# Designing a nanobody against a DUF2116 family zinc-ribbon protein

The target was a DUF2116 family Zn-ribbon domain-containing protein from Bacteroidota, and the sequence used may represent just one domain of it.

Target sequence: MGDTRKCLECGSEIYGRVDKKFCSDQCRNTYNNRIHADSNAYIRKVNYLLRKNRRILEELLEHTEKDARRVHKSKLTDKGFSFDYYTNIYKTKSNKYYYFSYEYGFTKLDDDYFTVVKREDYLK

The binder was a nanobody, a single antibody domain with three binding loops, CDR1 to CDR3.

Starting nanobody sequence: EVQLLESGGGLVQAGDSLRLSCAASGRSISNYPMGWFRQAPGKEREFVAAIRQKSGKTYYADSVKGRFTISRDNAKNTVYLQMNSLKPEDTAIYYCAAGPEGILLLSDDEENYDYWGQGTQVTVSS

Predicted complex (target, then binder):
């Protein structure tokens, strides 16, 4: 590589060993602390959204005699449901997709309706 | 894929009983939620009964509750609908349906069922 290398944190030029990435211990510690904090915050955000989604789906099934419930999209969005994250997706042989937040999930129907369901094999 | 074939329909008198059978092939139904639907002439198809895999928990339309019983025999790969105290308004083509494998589905919504039989005619004369 070229003779000019820059500190990953402050951008100052680095001299010495080819594997040196920081101009000082101070910059290395600052960089590492920031990266870890950002990663942990993102992980906690995704975990929160997955747990919230699971709770919303669970509550929708609590007052029905049936295992499944047909709901309009607004019942999900009004409670703050996030469509950005799932724990897994199950595709049936008839090409219907079920999206799960842990053991609770949904599939899309026509006209902005959804069927909310619970997964059998997750419960054992 | 699951293939479903209904049988046991026919012409009966009001007050009679009939037992419908739904023979499944291609796959074992042990992990499939199952249901019965019916369609009278000039009407939309309507829910009759559903049965969940394993536990055998059932759900019935109000119009048939207490008169009809859905059951399953996984060893014979067959679902049954026992229809007692039949009325002229029970006249319809009866369809067997299966939902998605491995999903707990005790549902009266036909859109949640993926596989359908050809149907069997039940006619109840007054």
């Amino acid at each position: 590589m070229g003779d000019t290398r820059k500190c990953l944190e402050c951008g100052s030029e680095i001299y010495g060993r080819v594997d040196k990435k920081f101009c000082s211990d101070q910059c290395r510690n600052t960089y590492n602390n920031r990266i870890h904090a950002d990663s942990n915050a993102y992980i906690r955000k995704v975990n929160y959204l997955l747990r919230k989604n699971r709770r919303i789906l669970e509550e929708l099934l609590e007052h029905t005699e049936k295992d499944a419930r047909r709901v309009h999209k607004s019942k999900l969005t009004d409670k703050g449901f996030s469509f950005d994250y799932y724990t897994n997706i199950y595709k049936t042989k008839s090409n219907k997709y079920y999206y799960f937040s842990y053991e609770y999930g949904f599939t899309k129907l026509d006209d902005d309706y959804f069927t909310v369901v619970k997964r059998e094999d997750y419960l054992k | 894929e699951v293939q479903l074939l209904e049988s046991g329909g026919g012409l009966v008198q009001a007050g009679d009983s009939l037992r419908l059978s739904c023979a499944a092939s291609g796959r074992s139904i042990s992990n499939y939620p199952m249901g019965w639907f019916r369609q009278a002439p000039g009407k939309e198809r309507e829910f009759v009964a559903a049965i969940r895999q394993k536990s055998g928990k059932t759900y019935y339309a109000d119009s048939v509750k207490g008169r009809f019983t859905i059951s399953r025999d996984n060893a014979k790969n067959t679902v049954y609908l026992q229809m007692n105290s039949l009325k002229p308004e029970d006249t319809a083509i009866y369809y067997c349906a299966a939902g998605p494998e491995g999903i707990l589905l005790l549902s009266d919504d036909e859109e949640n069922y993926d596989y359908w039989g050809q149907g069997t005619q039940v006619t109840v004369s007054s």

Residues are numbered sequentially along each chain, without an antibody numbering scheme. Nothing was measured experimentally, so all structures and binding effects here are computational predictions.

The site on the target combined strands and loops. The strands presented aromatic residues such as Tyr90, Tyr98 and Phe100, alongside Thr92, Lys96, Thr115 and Val117. The loops supplied mostly charged and polar groups, from Glu65 to Ala68, at Lys93 and Ser94, and from Arg119 to Asp121. In the starting model, the nanobody's CDR3 lay across the strands, while CDR2 reached the target's Asp67 and Glu120.

A script chose the swaps, making each design from the best design so far.

## CDR3 and CDR2 along the strands and neighboring loops

The first design changed the nanobody's Gly102 to Phe and Asp114 to Glu, both in CDR3, and was predicted to strengthen binding. Gly102 had formed a backbone-to-backbone hydrogen bond with the target's Glu120. Phe102 kept that bond and added a ring that rested against the target's Asp121.

Asp114 had hydrogen-bonded to the target's Ser94 and formed a salt bridge with Lys96. Glutamate, one carbon longer, gave up the salt bridge but hydrogen-bonded to Thr92 and to both the side chain and backbone of Ser94. Extra reach may have suited this polar loop, although either swap could have supplied the gain. Both were carried forward.

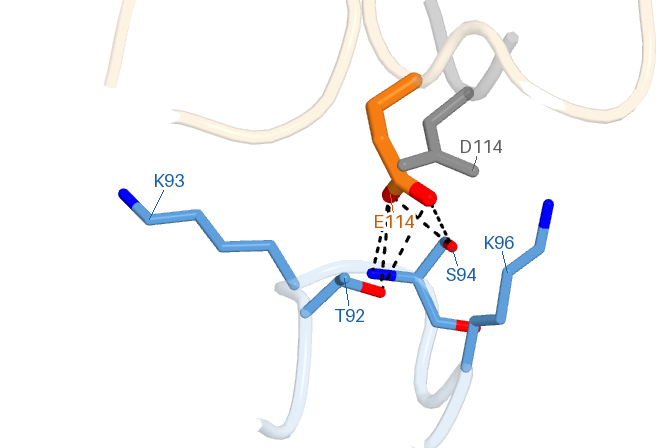
Asp114 to Glu beside Thr92, Lys93, Ser94 and Lys96, with the old side chain in gray, the new one in orange and the target's residues in blue. These views use one predicted model apiece and draw its polar contacts as dashes; the description keeps to bonds found in a majority of the models.

Changing Lys54 to Ser in CDR2 together with Asn112 to Phe in CDR3 was expected to help. Lys54 had leaned against the target's Glu120, whereas the short serine made a hydrogen bond to it. Asn112 had hydrogen-bonded to the target's Thr115, and Phe112 lost that bond while only grazing Lys96 and Tyr98. In later models its ring settled against the target's Lys96, Leu109 and Thr115, whose carbon-rich surfaces could suit an aromatic group. The two contributions could not be separated, and both swaps were kept.

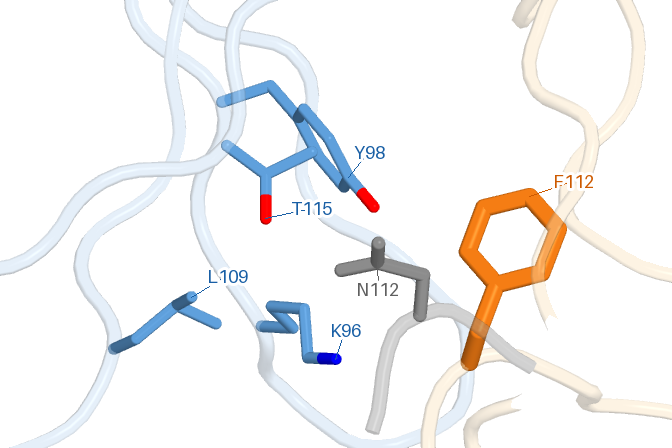
Asn112 to Phe, shown with the target's Lys96, Tyr98, Leu109 and Thr115.

Glu101 to Phe, in CDR3, was predicted to weaken binding greatly. Both residues hydrogen-bonded to the target's Tyr90 through their backbone, and the ring gained no contact of its own. Elsewhere, the nanobody's Leu105 lost its packing against the target's Arg69 and Val117, and Glu114 lost its bond to the Ser94 backbone. The local contacts did not explain so large a drop, though trading a charged group for a bulky hydrophobic one might have disturbed the loop. Glu101 stayed.

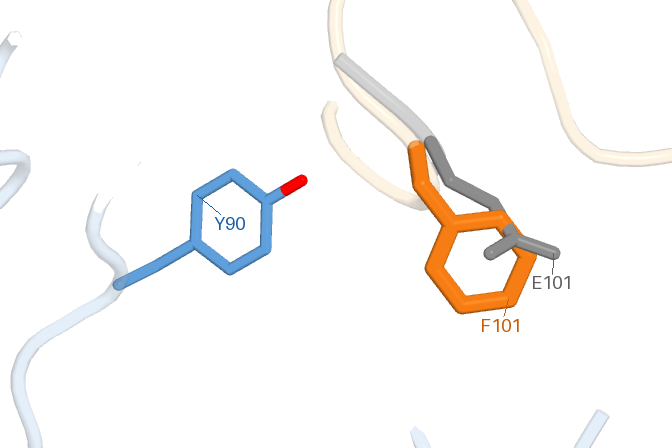
Glu101 to Phe next to the target's Tyr90.

The next design returned Phe102 to Gly and Glu114 to Asp, which was expected to hurt badly. Phe102 had been lying against the target's Asp121, and Glu114 had been bonded to Thr92, Ser94 and the Lys93 backbone. After the reversal, the nanobody could not be placed reliably on the target, so no new contacts could be read. The same glycine and aspartate had allowed a bound model at the start, which suggested that their effect depended on the residues at 54 and 112. Phe102 and Glu114 were retained.

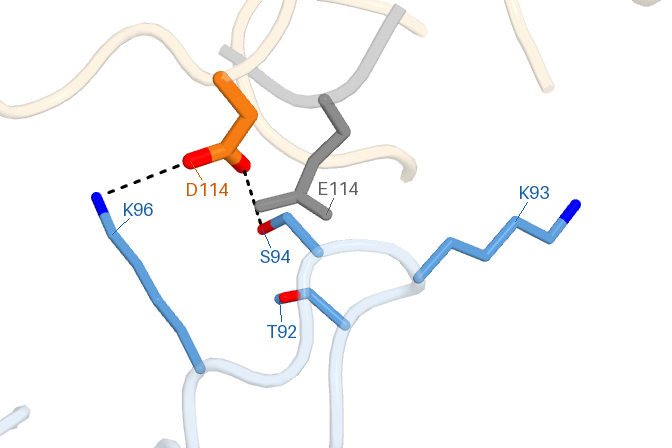
Glu114 to Asp, shown with the target's Thr92, Lys93, Ser94 and Lys96.

In CDR2, Ser54 to Arg was predicted to weaken binding. Serine's hydrogen bond to the target's Glu120 gave way to a salt bridge and packing with the same residue. That looks attractive on paper, but an exposed salt bridge competes with water, and a long side chain gives up freedom to form it. Those costs may have outweighed the attraction, and Ser54 remained.

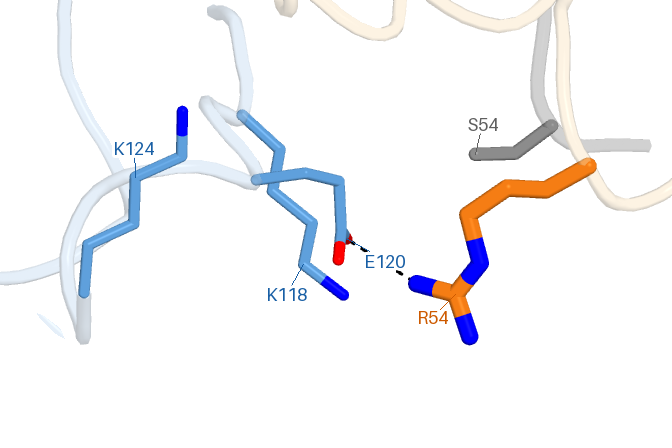
Ser54 to Arg near the target's Lys118, Glu120 and Lys124.

## Around the target's Lys66 and Asp67, and along CDR3

A single CDR3 swap, Ser107 to Tyr, was expected to help. Serine had scarcely reached the target's Arg69, while tyrosine lay against Lys66. An aromatic ring can cover the carbon chain of a lysine, which offered a plausible reason for the gain.

The effects also spread. The nanobody's Tyr59 gained a hydrogen bond to the target's Asp67, and Ile103 regained packing against Tyr90 and Tyr98, while Leu105 lost its contacts with Arg69 and Val117. This became the best design so far.

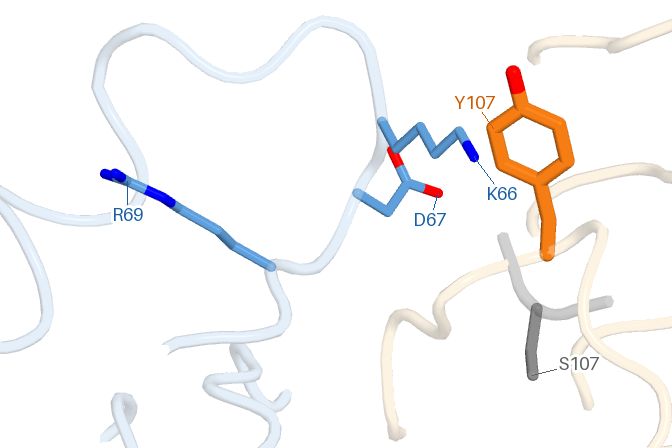
Ser107 to Tyr beside the target's Lys66, Asp67 and Arg69.

Weaker binding was predicted when Phe102 to Lys was combined with Glu111 to Asp, both in CDR3. Lys102 preserved the backbone bond to the target's Glu120 and still touched Asp121, but formed no salt bridge with either acid. Glu111 had made a salt bridge with the target's Lys96, which the shorter aspartate hardly reached. The nanobody's Glu101 also lost its backbone bond to Tyr90. The broken bridge was a likely cost, though losing the ring at 102 may have mattered too. Neither swap was kept.

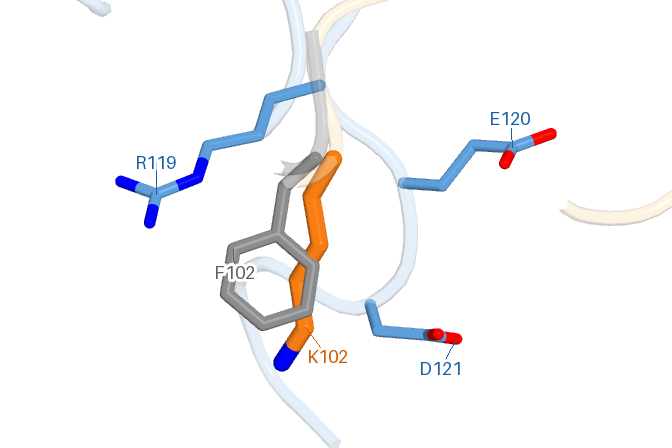
Phe102 to Lys, shown with the target's Arg119, Glu120 and Asp121.

Glu114 to Thr was expected to hurt severely. Glutamate had been hydrogen-bonding to the target's Thr92 and Ser94, including the Ser94 backbone, and with threonine the model gave no trustworthy binding arrangement. Because this swap came alone, it showed that the design depended on position 114. Threonine is short and uncharged, and probably could not span the same polar groups. Insufficient reach would also fit the poorer results of the designs carrying aspartate here. Glu114 stayed in place.

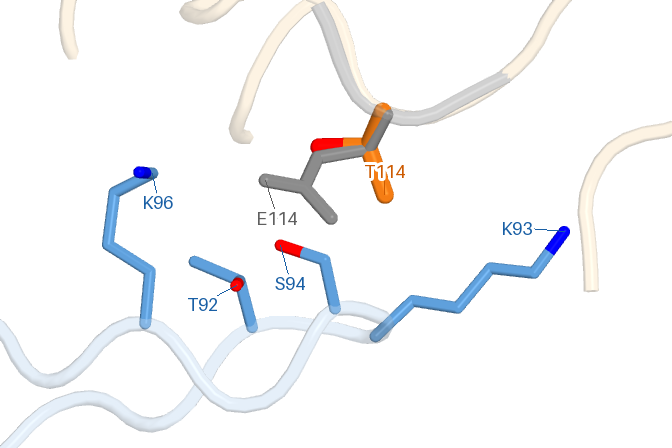
Glu114 to Thr, with the variant laid onto the earlier design's pose beside the target's Thr92, Lys93, Ser94 and Lys96.

## CDR2 facing the target's Asp67 and Glu120

Swapping Arg52 to Tyr and Tyr59 to Phe was predicted to weaken binding. Both original residues had engaged the target's Asp67, arginine through a salt bridge and tyrosine through a hydrogen bond and packing. Tyr52 still touched Asp67 and bonded to the target's Lys66 backbone, but it had no positive charge. Phe59, lacking the hydroxyl, only brushed Glu65. The nanobody's Lys57 picked up a salt bridge with Asp67, apparently without making up the loss. Both swaps were dropped.

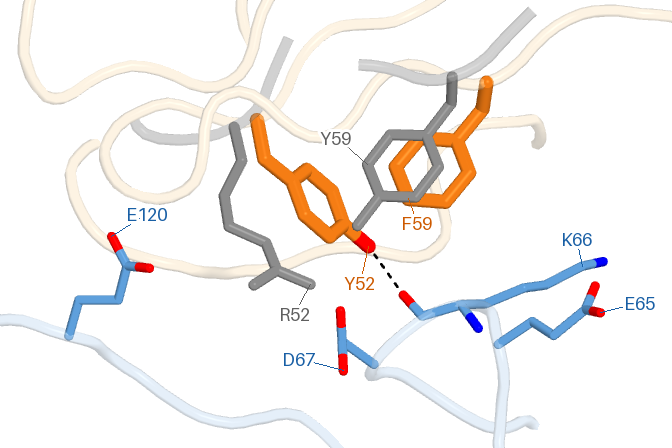
Arg52 to Tyr and Tyr59 to Phe, shown with the target's Glu65, Lys66, Asp67 and Glu120.

On its own, Tyr59 to Ile was expected to hurt. The hydrogen bond and packing against the target's Asp67 disappeared, and isoleucine held no lasting contact with the target. Neither phenylalanine nor isoleucine can donate a side-chain hydrogen bond, so both results fitted the idea that this position needed a hydroxyl within reach of the acid. Tyr59 was retained.

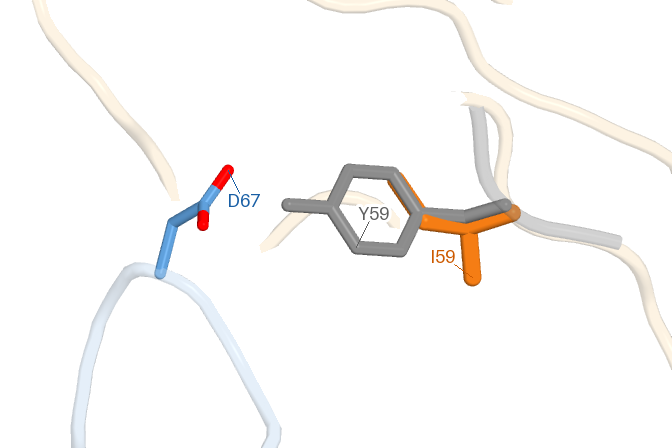
Tyr59 to Ile opposite the target's Asp67.

Gln53 to Gly was predicted to leave binding about the same. Glutamine had hydrogen-bonded to the target's Glu120 and rested against it, whereas glycine made only glancing contact. A visible hydrogen bond therefore need not contribute much, perhaps in this case because the nanobody's Ser54 and Phe102 also held Glu120. With no clear gain, Gln53 stayed.

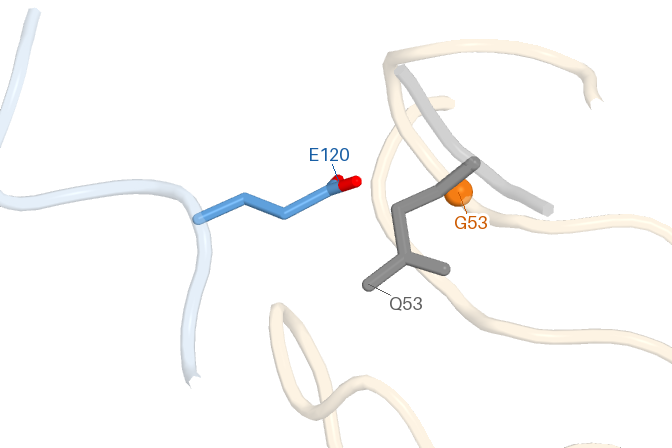
Gln53 to Gly beside the target's Glu120.

## Packing along CDR3 and its polar surroundings

Replacing Leu106 with Arg was expected to hurt. Leucine had nestled against the target's Lys66, Ala68 and Thr115. Arginine kept only the Ala68 packing and brought its positive charge close to that of Lys66. Lost hydrophobic contact and charge repulsion probably both contributed, and Leu106 was kept.

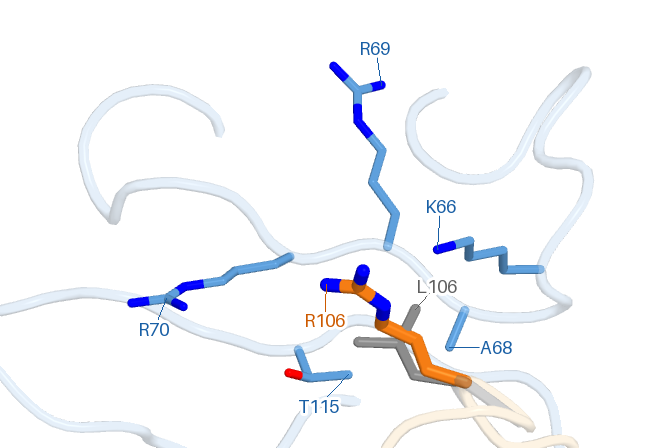
Leu106 to Arg among the target's Lys66, Ala68, Arg69, Arg70 and Thr115.

A much weaker interaction was predicted for Pro100 to Asp in CDR3. Proline had sat against the target's Tyr90 and Thr92, and with aspartate no dependable bound structure emerged. Proline both offers a nonpolar ring and restricts the backbone, so the swap may have removed packing and loosened the loop at once. Pro100 remained.

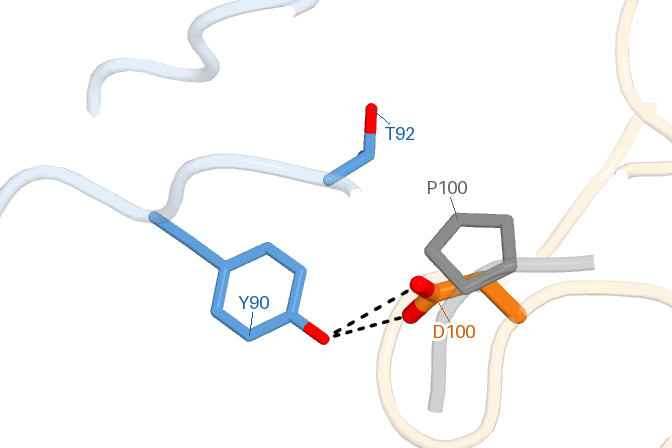
Pro100 to Asp, shown with the target's Tyr90 and Thr92.

Ser54 to Asn in CDR2, paired with Phe112 to Tyr in CDR3, was expected to make little difference. Serine had bonded to the target's Glu120 through both backbone and side chain, and asparagine kept the side-chain interaction. Tyr112 preserved phenylalanine's packing against the target's Lys96 and Thr115, and gained a hydrogen bond to Thr115 while losing touch with Leu109. Both positions may have tolerated similar residues, or opposing effects may have cancelled. The best design so far was unchanged.

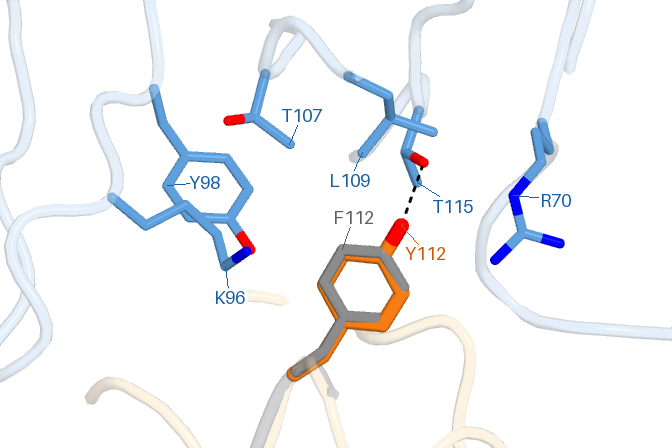
Phe112 to Tyr, shown with the target's Arg70, Lys96, Tyr98, Thr107, Leu109 and Thr115.

Leu105 to Ile, in CDR3, was predicted to strengthen binding. Both side chains only skimmed the target's Asp67, Ala68 and Tyr98, and the nanobody's Pro100 lost its packing against Thr92. The contacts did not account for the gain. Isoleucine branches closer to the backbone and might have favored the loop's bound shape. The swap was kept.

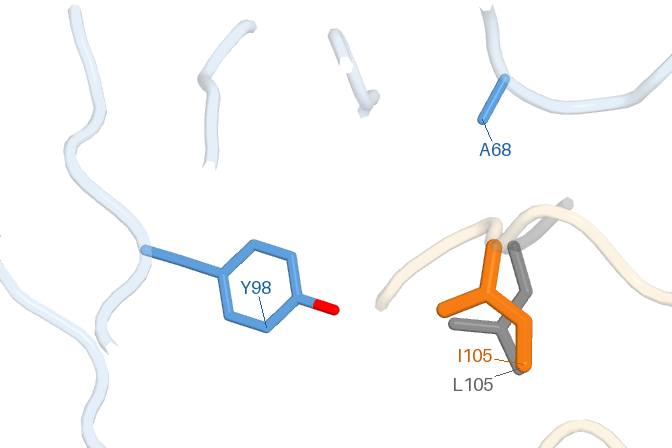
Leu105 to Ile near the target's Ala68 and Tyr98.

## The resulting interface

The design carrying Ile105 was the best overall. It had a confidently modelled interface and was predicted to bind far more strongly than the starting nanobody. It combined Lys54 to Ser, Gly102 to Phe, Leu105 to Ile, Ser107 to Tyr, Asn112 to Phe and Asp114 to Glu.

Final nanobody sequence: EVQLLESGGGLVQAGDSLRLSCAASGRSISNYPMGWFRQAPGKEREFVAAIRQSSGKTYYADSVKGRFTISRDNAKNTVYLQMNSLKPEDTAIYYCAAGPEFILILYDDEEFYEYWGQGTQVTVSS

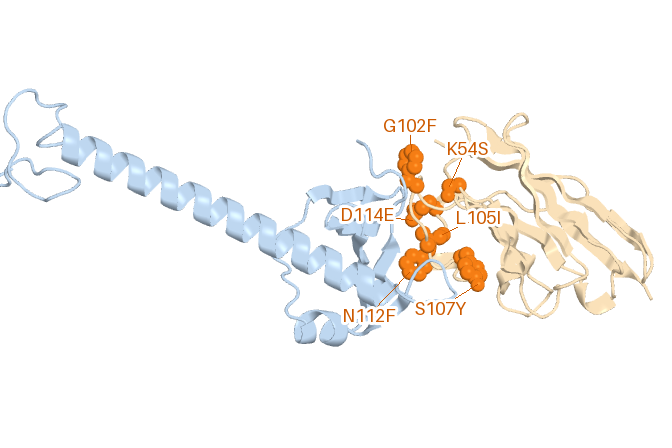
The whole final complex, with the target in pale blue, the nanobody in pale orange and the side chains that differ from the start as orange spheres.

## What this target wants from a binder

The predictions favored a CDR3 that laid nonpolar side chains across the target's strands and nearby loops. In the nanobody, Pro100 met Tyr90, Ile103 covered Tyr90, Tyr98, Phe100 and Val117, and Leu106 and Tyr107 lay against Lys66. Backbone hydrogen bonds from binder positions 101, 102 and 104 secured the loop, although positions 103 and 104 were never varied. Isoleucine was preferred at 105, and aromatic rings at 102 and 112 accompanied gains, though only in paired swaps.

Among polar contacts, the predictions favored a long acidic side chain at binder position 114 for the target's Thr92 and Ser94, and tyrosine at 59 for Asp67. A small polar residue suited position 54 beside Glu120, while the side chain at 53 seemed dispensable. Paired swaps gave more tentative support to Arg52 and Glu111, the salt-bridge partners of the target's Asp67 and Lys96.

The predictions argued most strongly against aspartate at binder position 100, phenylalanine at 101 and a shorter side chain at 114. They also disfavored purely nonpolar residues at 59 and arginine at either 54 or 106, where it crowded the like charge of the target's Lys66 in the latter case.